# Variants of a minibinder against Nuclease PIN

The target is Nuclease PIN from Micrococcaceae, possibly a single domain of the protein.

Target sequence: MKLSVTRLFSADESGATHVRTLAKLLVESVDLVTQMFGASPETGTALDAQLDNLNAQASKTQTTMLTALRSTYLTPLPREDLYLLGTWINRAVEAVAITGTIIHATRQYRLPARAGDVLEILTRQTDLVLDTTSQLNSPDELESTWMHLERLTHQAQRALVTWRLTDADELLARHYYRQQEVARSLEATFLTLREFSTQLGRILVRDS

Starting binder sequence: MSIEDEYDQAKLQLVIAVLLARRRGAGPEMREDARRSRDHFRRLEELDDRGVLPEELRRKIREGVAAAEEVLAAS

Computed backbone of the complex, before any changes:
């Protein structure tokens, strides 16, 4: 009888598998909040509920990952690195869900076209985050993806500043406050993704 | 509600449709956002029935209709 290594180390018990699951939840969350940026209030209610559900799934995945990391002998990276990568993704899912809550609670479904630039950057960032979760054993691929992610982090900050400054000059005070809450919530997401990118940079330095 | 605000809304809906198409391919969510954008741009064309809008904005509205129809046709 021959036992495979795959049978001994189930993919569902791997910490890396859970980091990738969290990244998929983040991709789905960004798709949902992107849809909210032009939705009717009726559609927005359903999208906000789905975002809350994804956030609950991310929290459960984080708990499961901690348990798996404590009981798994073979991991593609040190357990601390996997835990931190997963933690930053989980916090990003939470930040995206909060954006949905703000849009829904303030009924701020009429957002300016410049918000689309911010959504485009966020969409690309989350695609890259997902890519990195399958590249943890491939330093050259990981470094290439990390470089793209770093550039997007800087672009995101510039796009968000442009949006907020333009709104300050163009909007009536009540509309300004509501749009600023949405913009500020996206800033939290970008700052969280920057921490994820920083952790990747630490991994790349150690592996060089 | 200014015409510029309505133009911005229609454009945002189109951007959302394109983003969903790039990530998930053609599907009902992408088509719905593109349809809303097209219908919004067409309403703006109808509101300019006397041709009082600046020429550049009229061109952008027509371009918006064409772009939204192209997205729908590709789906």
């Amino acid at each position: 009888m021959k036992l495979s290594v795959t049978r001994l180390f189930s993919a569902d018990e791997s910490g890396a598998t859970h980091v990738r699951t969290l990244a998929k939840l983040l991709v789905e969350s960004v798709d949902l909040v992107t849809q909210m940026f032009g939705a009717s209030p009726e559609t927005g209610t359903a999208l906000d509920a789905q975002l809350d559900n994804l956030n609950a799934q991310a929290s459960k995945t984080q708990t499961t990952m901690l348990t798996a990391l404590r009981s798994t002998y073979l991991t593609p990276l040190p357990r601390e690195d996997l835990y931190l990568l997963g933690t930053w993704i989980n916090r990003a899912v939470e930040a995206v869900a909060i954006t949905g809550t703000i849009i829904h609670a303030t009924r701020q479904y009429r957002l300016p076209a410049r918000a689309g630039d911010v959504l485009e950057i966020l969409t690309r960032q989350t695609d890259l985050v997902l890519d990195t979760t399958s590249q943890l054993n491939s330093p050259d691929e990981l470094e290439s993806t990390w470089m793209h992610l770093e550039r997007l982090t800087h672009q995101a900050q510039r796009a968000l500043v442009t949006w907020r400054l333009t709104d300050a000059d163009e909007l009536l005070a009540r509309h300004y406050y509501r749009q600023q809450e949405v913009a500020r919530s996206l800033e939290a997401t970008f700052l969280t993704l920057r921490e994820f990118s920083t952790q990747l940079g630490r991994i790349l330095v150690r592996d060089s | 509600m200014s015409i510029e605000d309505e133009y911005d809304q229609a454009k945002l809906q189109l951007v959302i449709a394109v983003l969903l198409a790039r990530r998930r391919g053609a599907g009902p969510e992408m088509r719905e956002d593109a349809r809303r954008s097209r219908d919004h741009f067409r309403r703006l064309e109808e509101l300019d029935d006397r041709g009082v809008l600046p020429e550049e904005l009229r061109r952008k509205i027509r371009e918006g209709v064409a772009a939204a129809e192209e997205v729908l046709a590709a789906s």

Every structure and binding outcome here is a prediction from a modeled interface, not a measurement.

## 1. Q9E, R23S, P54D

The starting design is the first reference. On binder helix 1, Q9 rests against target R110, while R23 forms salt bridges with target D31 and D127 and hydrogen bonds with T126 and the backbone of V27 and T123. Binder P54, in a loop, has no steady target contact.

Together, these changes sharply decrease predicted affinity. The variant cannot be placed on the target with confidence. Losing the R23 network is a likely cause, though no change is isolated.

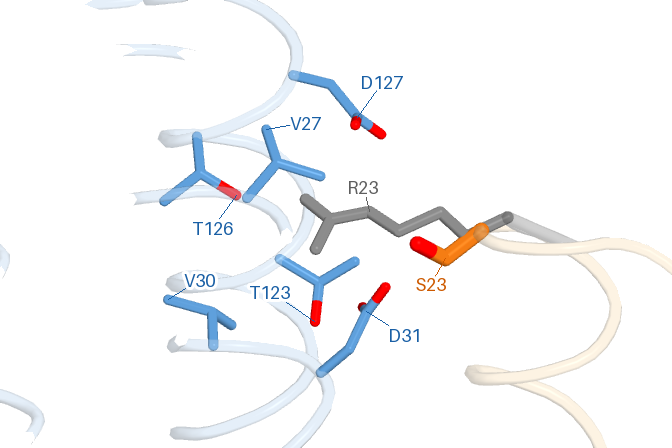
R23S laid onto the reference pose, with the old side chain gray, the new one orange, and target residues including D31, T126 and D127 blue. Throughout, dashed lines are the polar contacts of just the one model drawn; the text goes by what most predictions agree on, which may be fewer bonds.

## 2. R23A

This change alone trims the arginine that links target D31 and D127 to a methyl group.

The variant is predicted to be a far worse binder than the reference. No reliable pose emerges. Alanine has no charge, reach or side-chain hydrogen-bond donors, which suggests that binder R23 is a polar anchor.

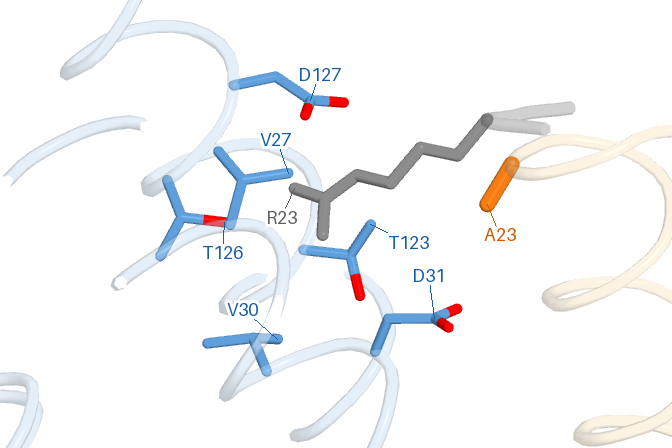
R23A with target V27, D31, T123, T126 and D127.

## 3. M1R, D8S

At the binder's N terminus, M1 grazes target R110. On helix 1, D8 lies against target A113.

When it comes to this pair, predicted binding gets better, and the variant becomes the reference. Binder R1 sits near the like charge of target R110, and S8 only brushes target A113, so the contacts do not explain the gain. Removing a carboxylate from beside a nonpolar residue may help.

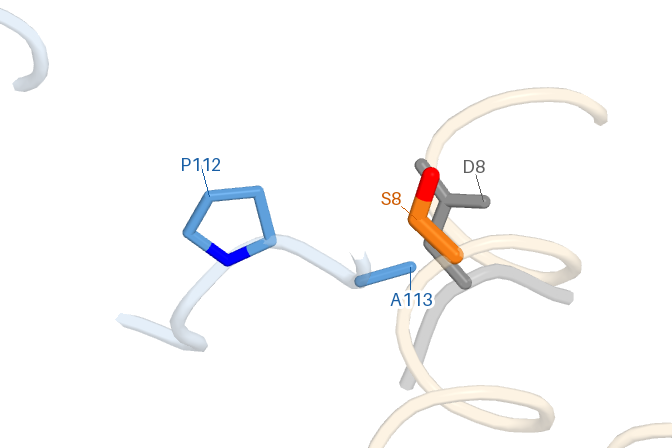
D8S with target P112 and A113.

## 4. E6L, S8M, R22A

In the reference, these helix 1 residues make only light contacts: E6 with target R110, S8 with target A113, and R22 with target E120.

The combination badly hurts computed binding, leaving no dependable pose. Methionine may be too bulky at position 8, or the binder may miss two charges that complement their target neighbors.

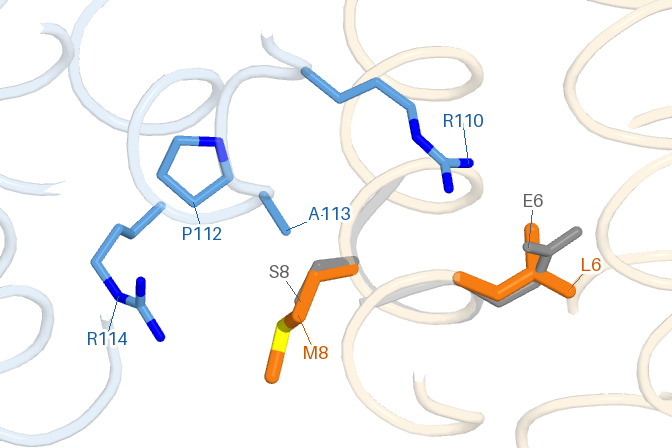
S8M and E6L laid onto the reference pose, with target R110, P112, A113 and R114.

## 5. I16N

Binder I16, midway along helix 1, packs against target T34 and F37.

Variant I16N behaves as a severely compromised binder in the prediction, and its position on the target is unresolved. Asparagine probably puts a polar amide where the phenylalanine ring favors a hydrocarbon partner.

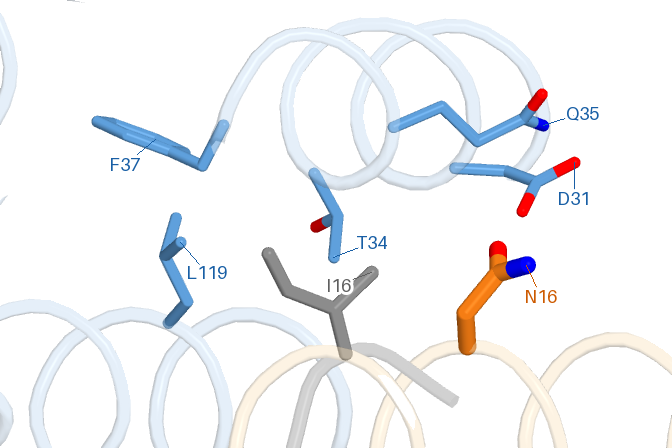
I16N with target T34, Q35, F37 and L119.

## 6. S8V, Q9M, L12E

Along binder helix 1, S8 skims target A113, Q9 leans on target R110, and L12 nestles against target F37 and L111.

With these changes, the binder is expected to hold the target far less firmly. There is no trustworthy pose to inspect. Burying a glutamate in the nonpolar site of L12 is a plausible cause, although the other changes may contribute.

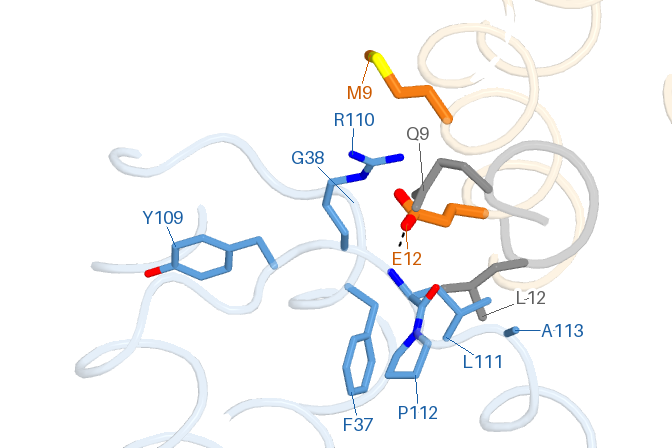
L12E and Q9M with target F37, R110, L111 and A113.

## 7. R24Q

Binder R24, near the end of helix 1, lies against target D31.

The R24Q change decreases the binder's predicted affinity. Glutamine makes only glancing contact with target D31 and Q35. The shorter, neutral side chain likely gives up some attraction to the aspartate.

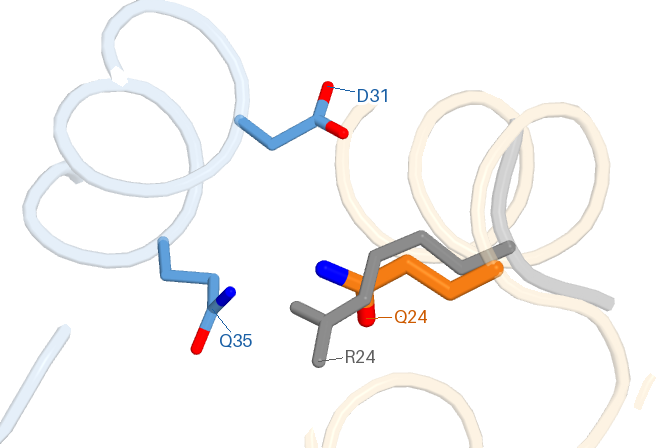
R24Q with target D31 and Q35.

## 8. D33F

Binder D33 sits on helix 2 without a steady target contact.

The D33F variant is modeled as a far better binder and becomes the reference. F33 packs against target Q35 and G38. On helix 1, binder S8 and Q9 gain hydrogen bonds to the backbone of target A113 and L111, respectively. The benefit could come from the ring's packing or from removing an aspartate near the interface, which may let the whole binder seat better.

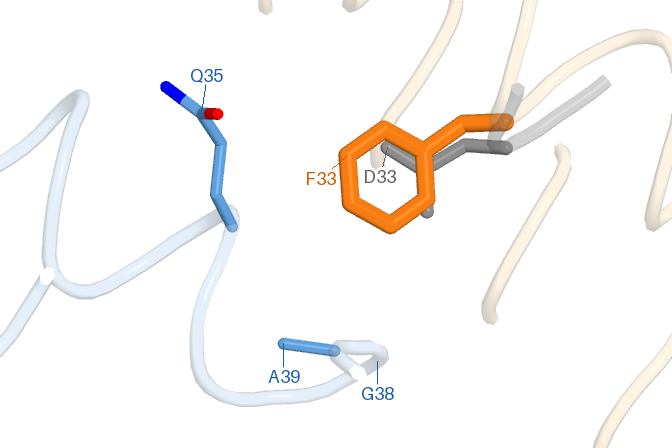
D33F with target Q35, G38 and A39.

## 9. R36L

Binder R36, on helix 2, donates a hydrogen bond to the backbone of target G38.

For R36L, predicted binding stays about where it was, and the reference keeps R36. Leucine just reaches target G38. Elsewhere, binder K11, L20 and R23 gain packing, while Q9 loses its bond to target L111 and L19 loses contact with target T123. These shifts may offset one another, and the R36 hydrogen bond appears dispensable.

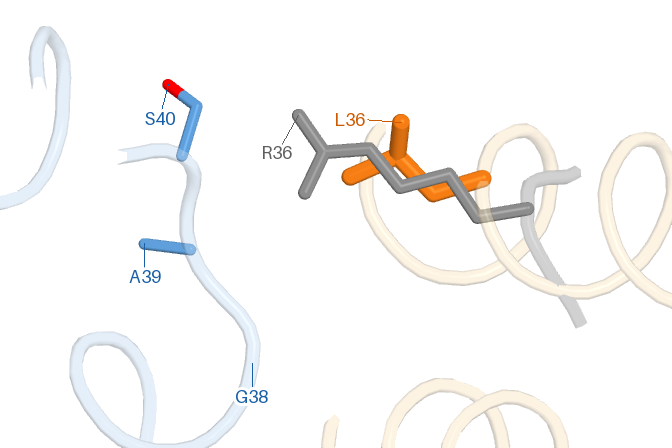
R36L with target G38, A39 and S40.

## 10. I16Q

Binder I16, still against target T34 and F37, now receives an amide one carbon longer than asparagine.

The change greatly hurts modeled binding, and no convincing pose results. Both amides fare poorly here, which points to a need for nonpolar packing that extra length does not satisfy.

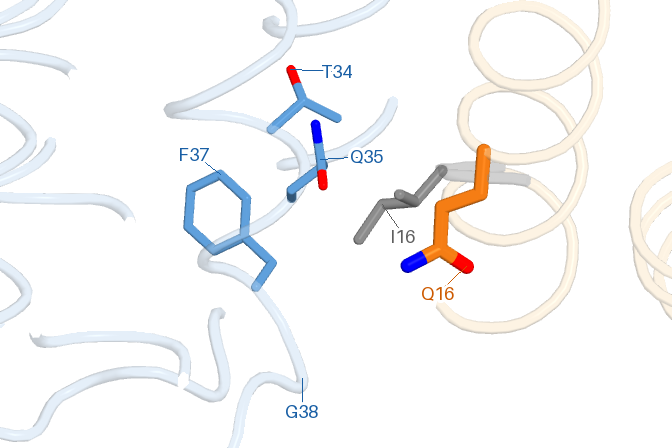
I16Q with target T34, Q35, F37 and G38.

## 11. D5H, Q9M, F33L

Binder D5, early in helix 1, has no steady partner. Q9 contacts target R110 and bonds to the L111 backbone, while F33 covers target Q35 and G38.

This variant behaves as a much weaker binder in the computation, with no settled placement. Methionine cannot reproduce the glutamine's hydrogen bond, which may matter, but the effects of D5H and F33L cannot be separated from it.

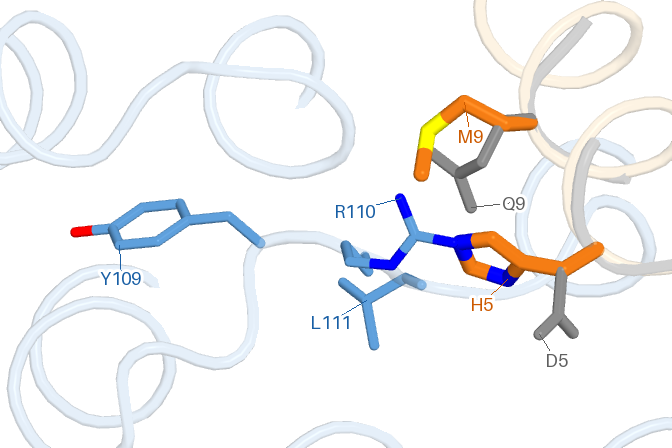
Q9M and D5H laid onto the reference pose, with target Y109, R110 and L111.

## 12. D5T, L12F, L20F

On binder helix 1, D5 makes no lasting contact, L12 fits against target F37 and L111, and L20 rests on target Q35.

With this set, the binder is predicted to hold the target much less firmly. The bound arrangement is uncertain. Both leucine replacements stay hydrophobic, so size or shape may be the trouble: either rigid ring could keep the helix from seating.

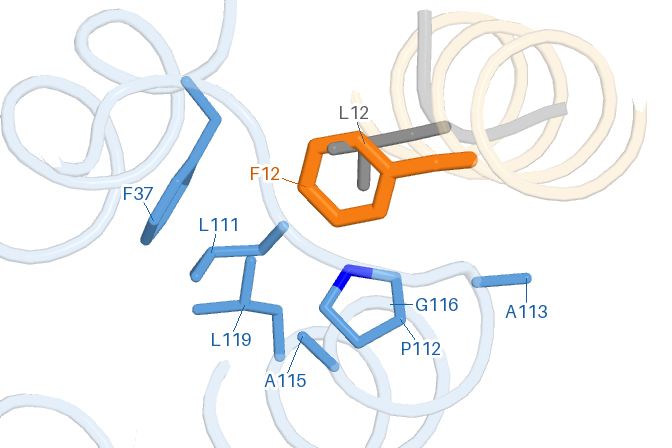
L12F with target F37, L111, A113, G116 and L119.

## 13. V15I, L20A

On helix 1, binder V15 packs against target G116 and E120, and L20 against target Q35.

These changes strongly decrease computed affinity. I15 keeps the same partners, but A20 loses steady contact, and binder R23 loses its salt bridge to target D31. L20 may help position that arginine, a helical turn away. Alternatively, the larger I15 may nudge the helix.

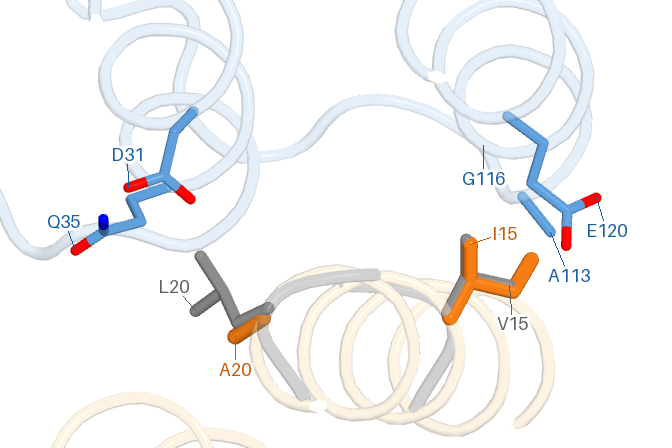
V15I and L20A with target D31, Q35, G116 and E120.

## 14. L20A, R23A

Binder L20 contacts target Q35, and R23 holds its polar network around target D31 and D127.

The double alanine variant is expected to be a far worse binder than the reference. It has no credible pose. R23A already carries a large penalty alone, so this result says little about L20A.

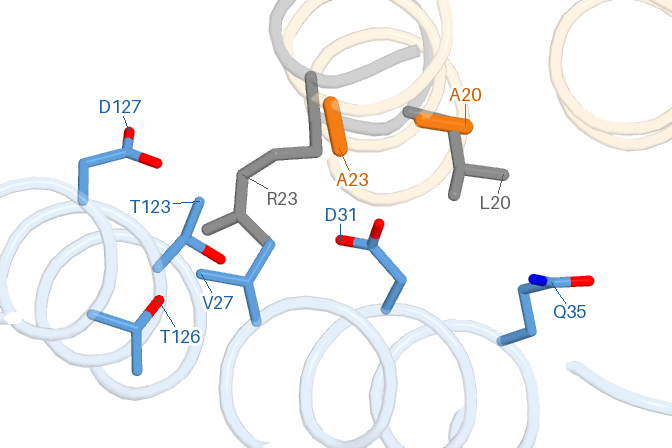
R23A and L20A laid onto the reference pose, with target D31, Q35, T123 and D127.

## 15. L12V

Binder L12, which contacts target F37 and L111, becomes a shorter, beta-branched residue.

With L12V, predicted binding gets much worse. V12 touches target F37 and A113 but no longer L111. Binder S8 loses its bond to target A113, and binder E29 its packing on target Q35. A new salt bridge from D5 to target R110 and packing of I16 on target Q35 do not compensate. The site seems to need leucine's reach as well as its hydrophobicity.

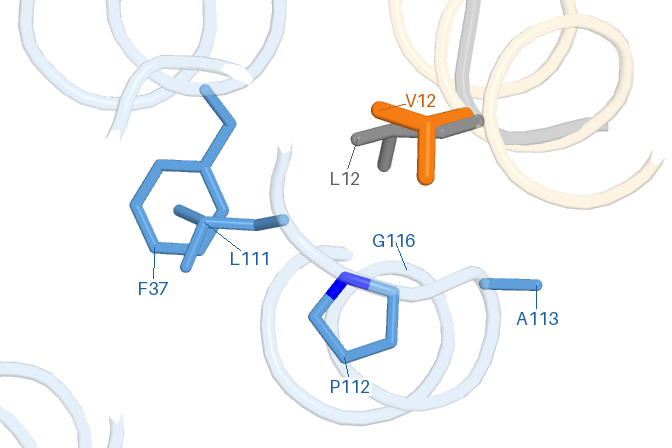
L12V with target F37, L111 and A113.

## 16. R1M, R24K, F33V

Binder R1 now has no steady contact, R24 lies against target D31, and F33 lies against target Q35 and G38.

Together, the changes help predicted binding, and the variant becomes the reference. M1 packs against target R110, K24 lightly touches target D31, and V33 has no steady partner. Binder Q13 shifts its hydrogen bond from the backbone of target G38 to that of F37, and packs against G38. Binder I16 gains target L119, while L19 loses target T123.

No single change can take the credit. The ring at position 33 is evidently not required here, suggesting that D33F helps at least partly by removing aspartate.

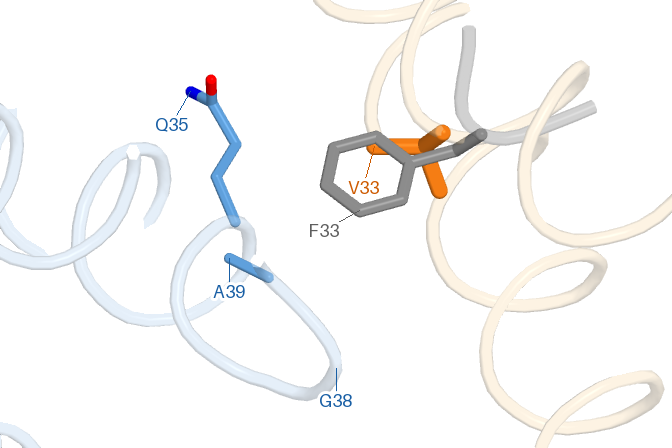
F33V with target Q35, G38 and A39.

## 17. Q9D, R23S, E29R

Binder Q9 engages target R110 and L111, R23 bridges target D31 and D127, and E29 on helix 2 rests on target Q35.

The variant behaves as a heavily compromised binder in the model, without a well-defined pose. This agrees with every other removal of R23, though the shorter, acidic D9 and the reversed charge at position 29 may add to the cost.

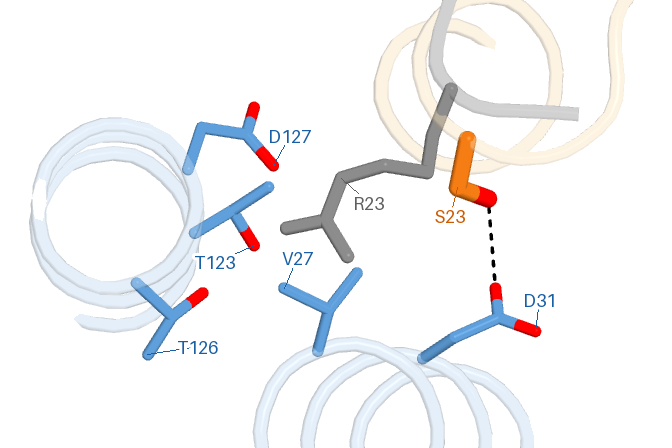
R23S with target V27, D31, T123, T126 and D127.

## 18. S8T, R36E

Binder S8 bonds to the backbone of target A113. R36 bonds to the backbone of target G38 and lies across G38 and A39.

With this pair, the binder is predicted to hold the target far less firmly, and no reliable contacts can be read. Threonine's extra methyl may crowd position 8. Since leucine is tolerated at position 36 in an earlier reference, any harm from glutamate more likely reflects its negative charge than the missing arginine.

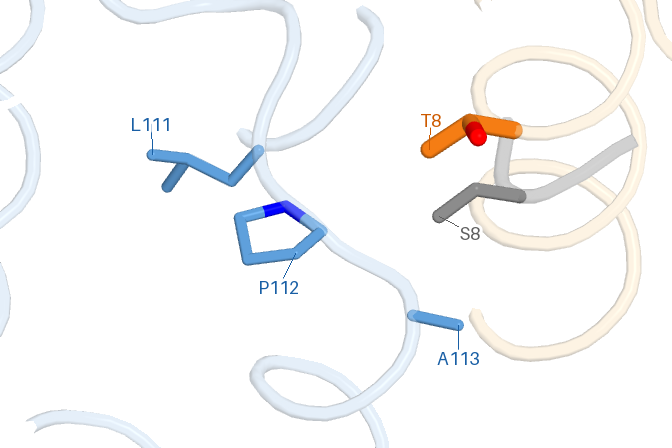
S8T with target L111, P112 and A113.

## The best design and what the predictions favor

Variant 16 is the best overall, with far better predicted binding than the start and a confidently modeled interface. Its net changes are D8S, R24K and D33V.

Final binder sequence: MSIEDEYSQAKLQLVIAVLLARRKGAGPEMREVARRSRDHFRRLEELDDRGVLPEELRRKIREGVAAAEEVLAAS

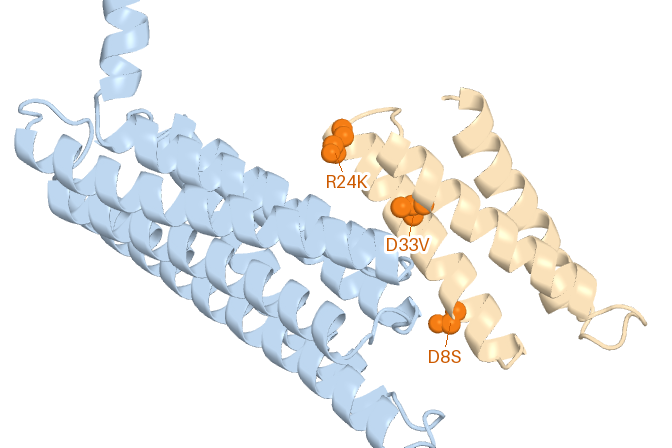
The whole final complex, with the target pale blue, the binder pale orange, and the side chains that differ from the start as orange spheres.

The predictions favor a binder whose helix 1 combines a polar anchor with closely fitted nonpolar residues. The anchor is R23, reaching target D31 and D127. Binder L12 and I16 pack around target F37, and single changes support leucine at 12 and a hydrophobic side chain at 16. Binder V15, L19 and L20 extend this surface, though none is tested alone.

Around that core, the favored design uses small or neutral polar side chains, S8, Q9 and Q13, to hydrogen-bond with the target backbone. A positive residue at binder position 24 appears to suit target D31. On helix 2, the better designs carry phenylalanine or valine at 33 in place of aspartate, and position 36 accepts arginine or leucine.

The predictions most clearly disfavor removing R23, putting an amide at 16 or shortening L12, and to a lesser degree glutamine at 24. Combined changes also counsel caution with a charged or aromatic residue at 12, resizing L20, replacing Q9, enlarging S8 or placing an acid at 36.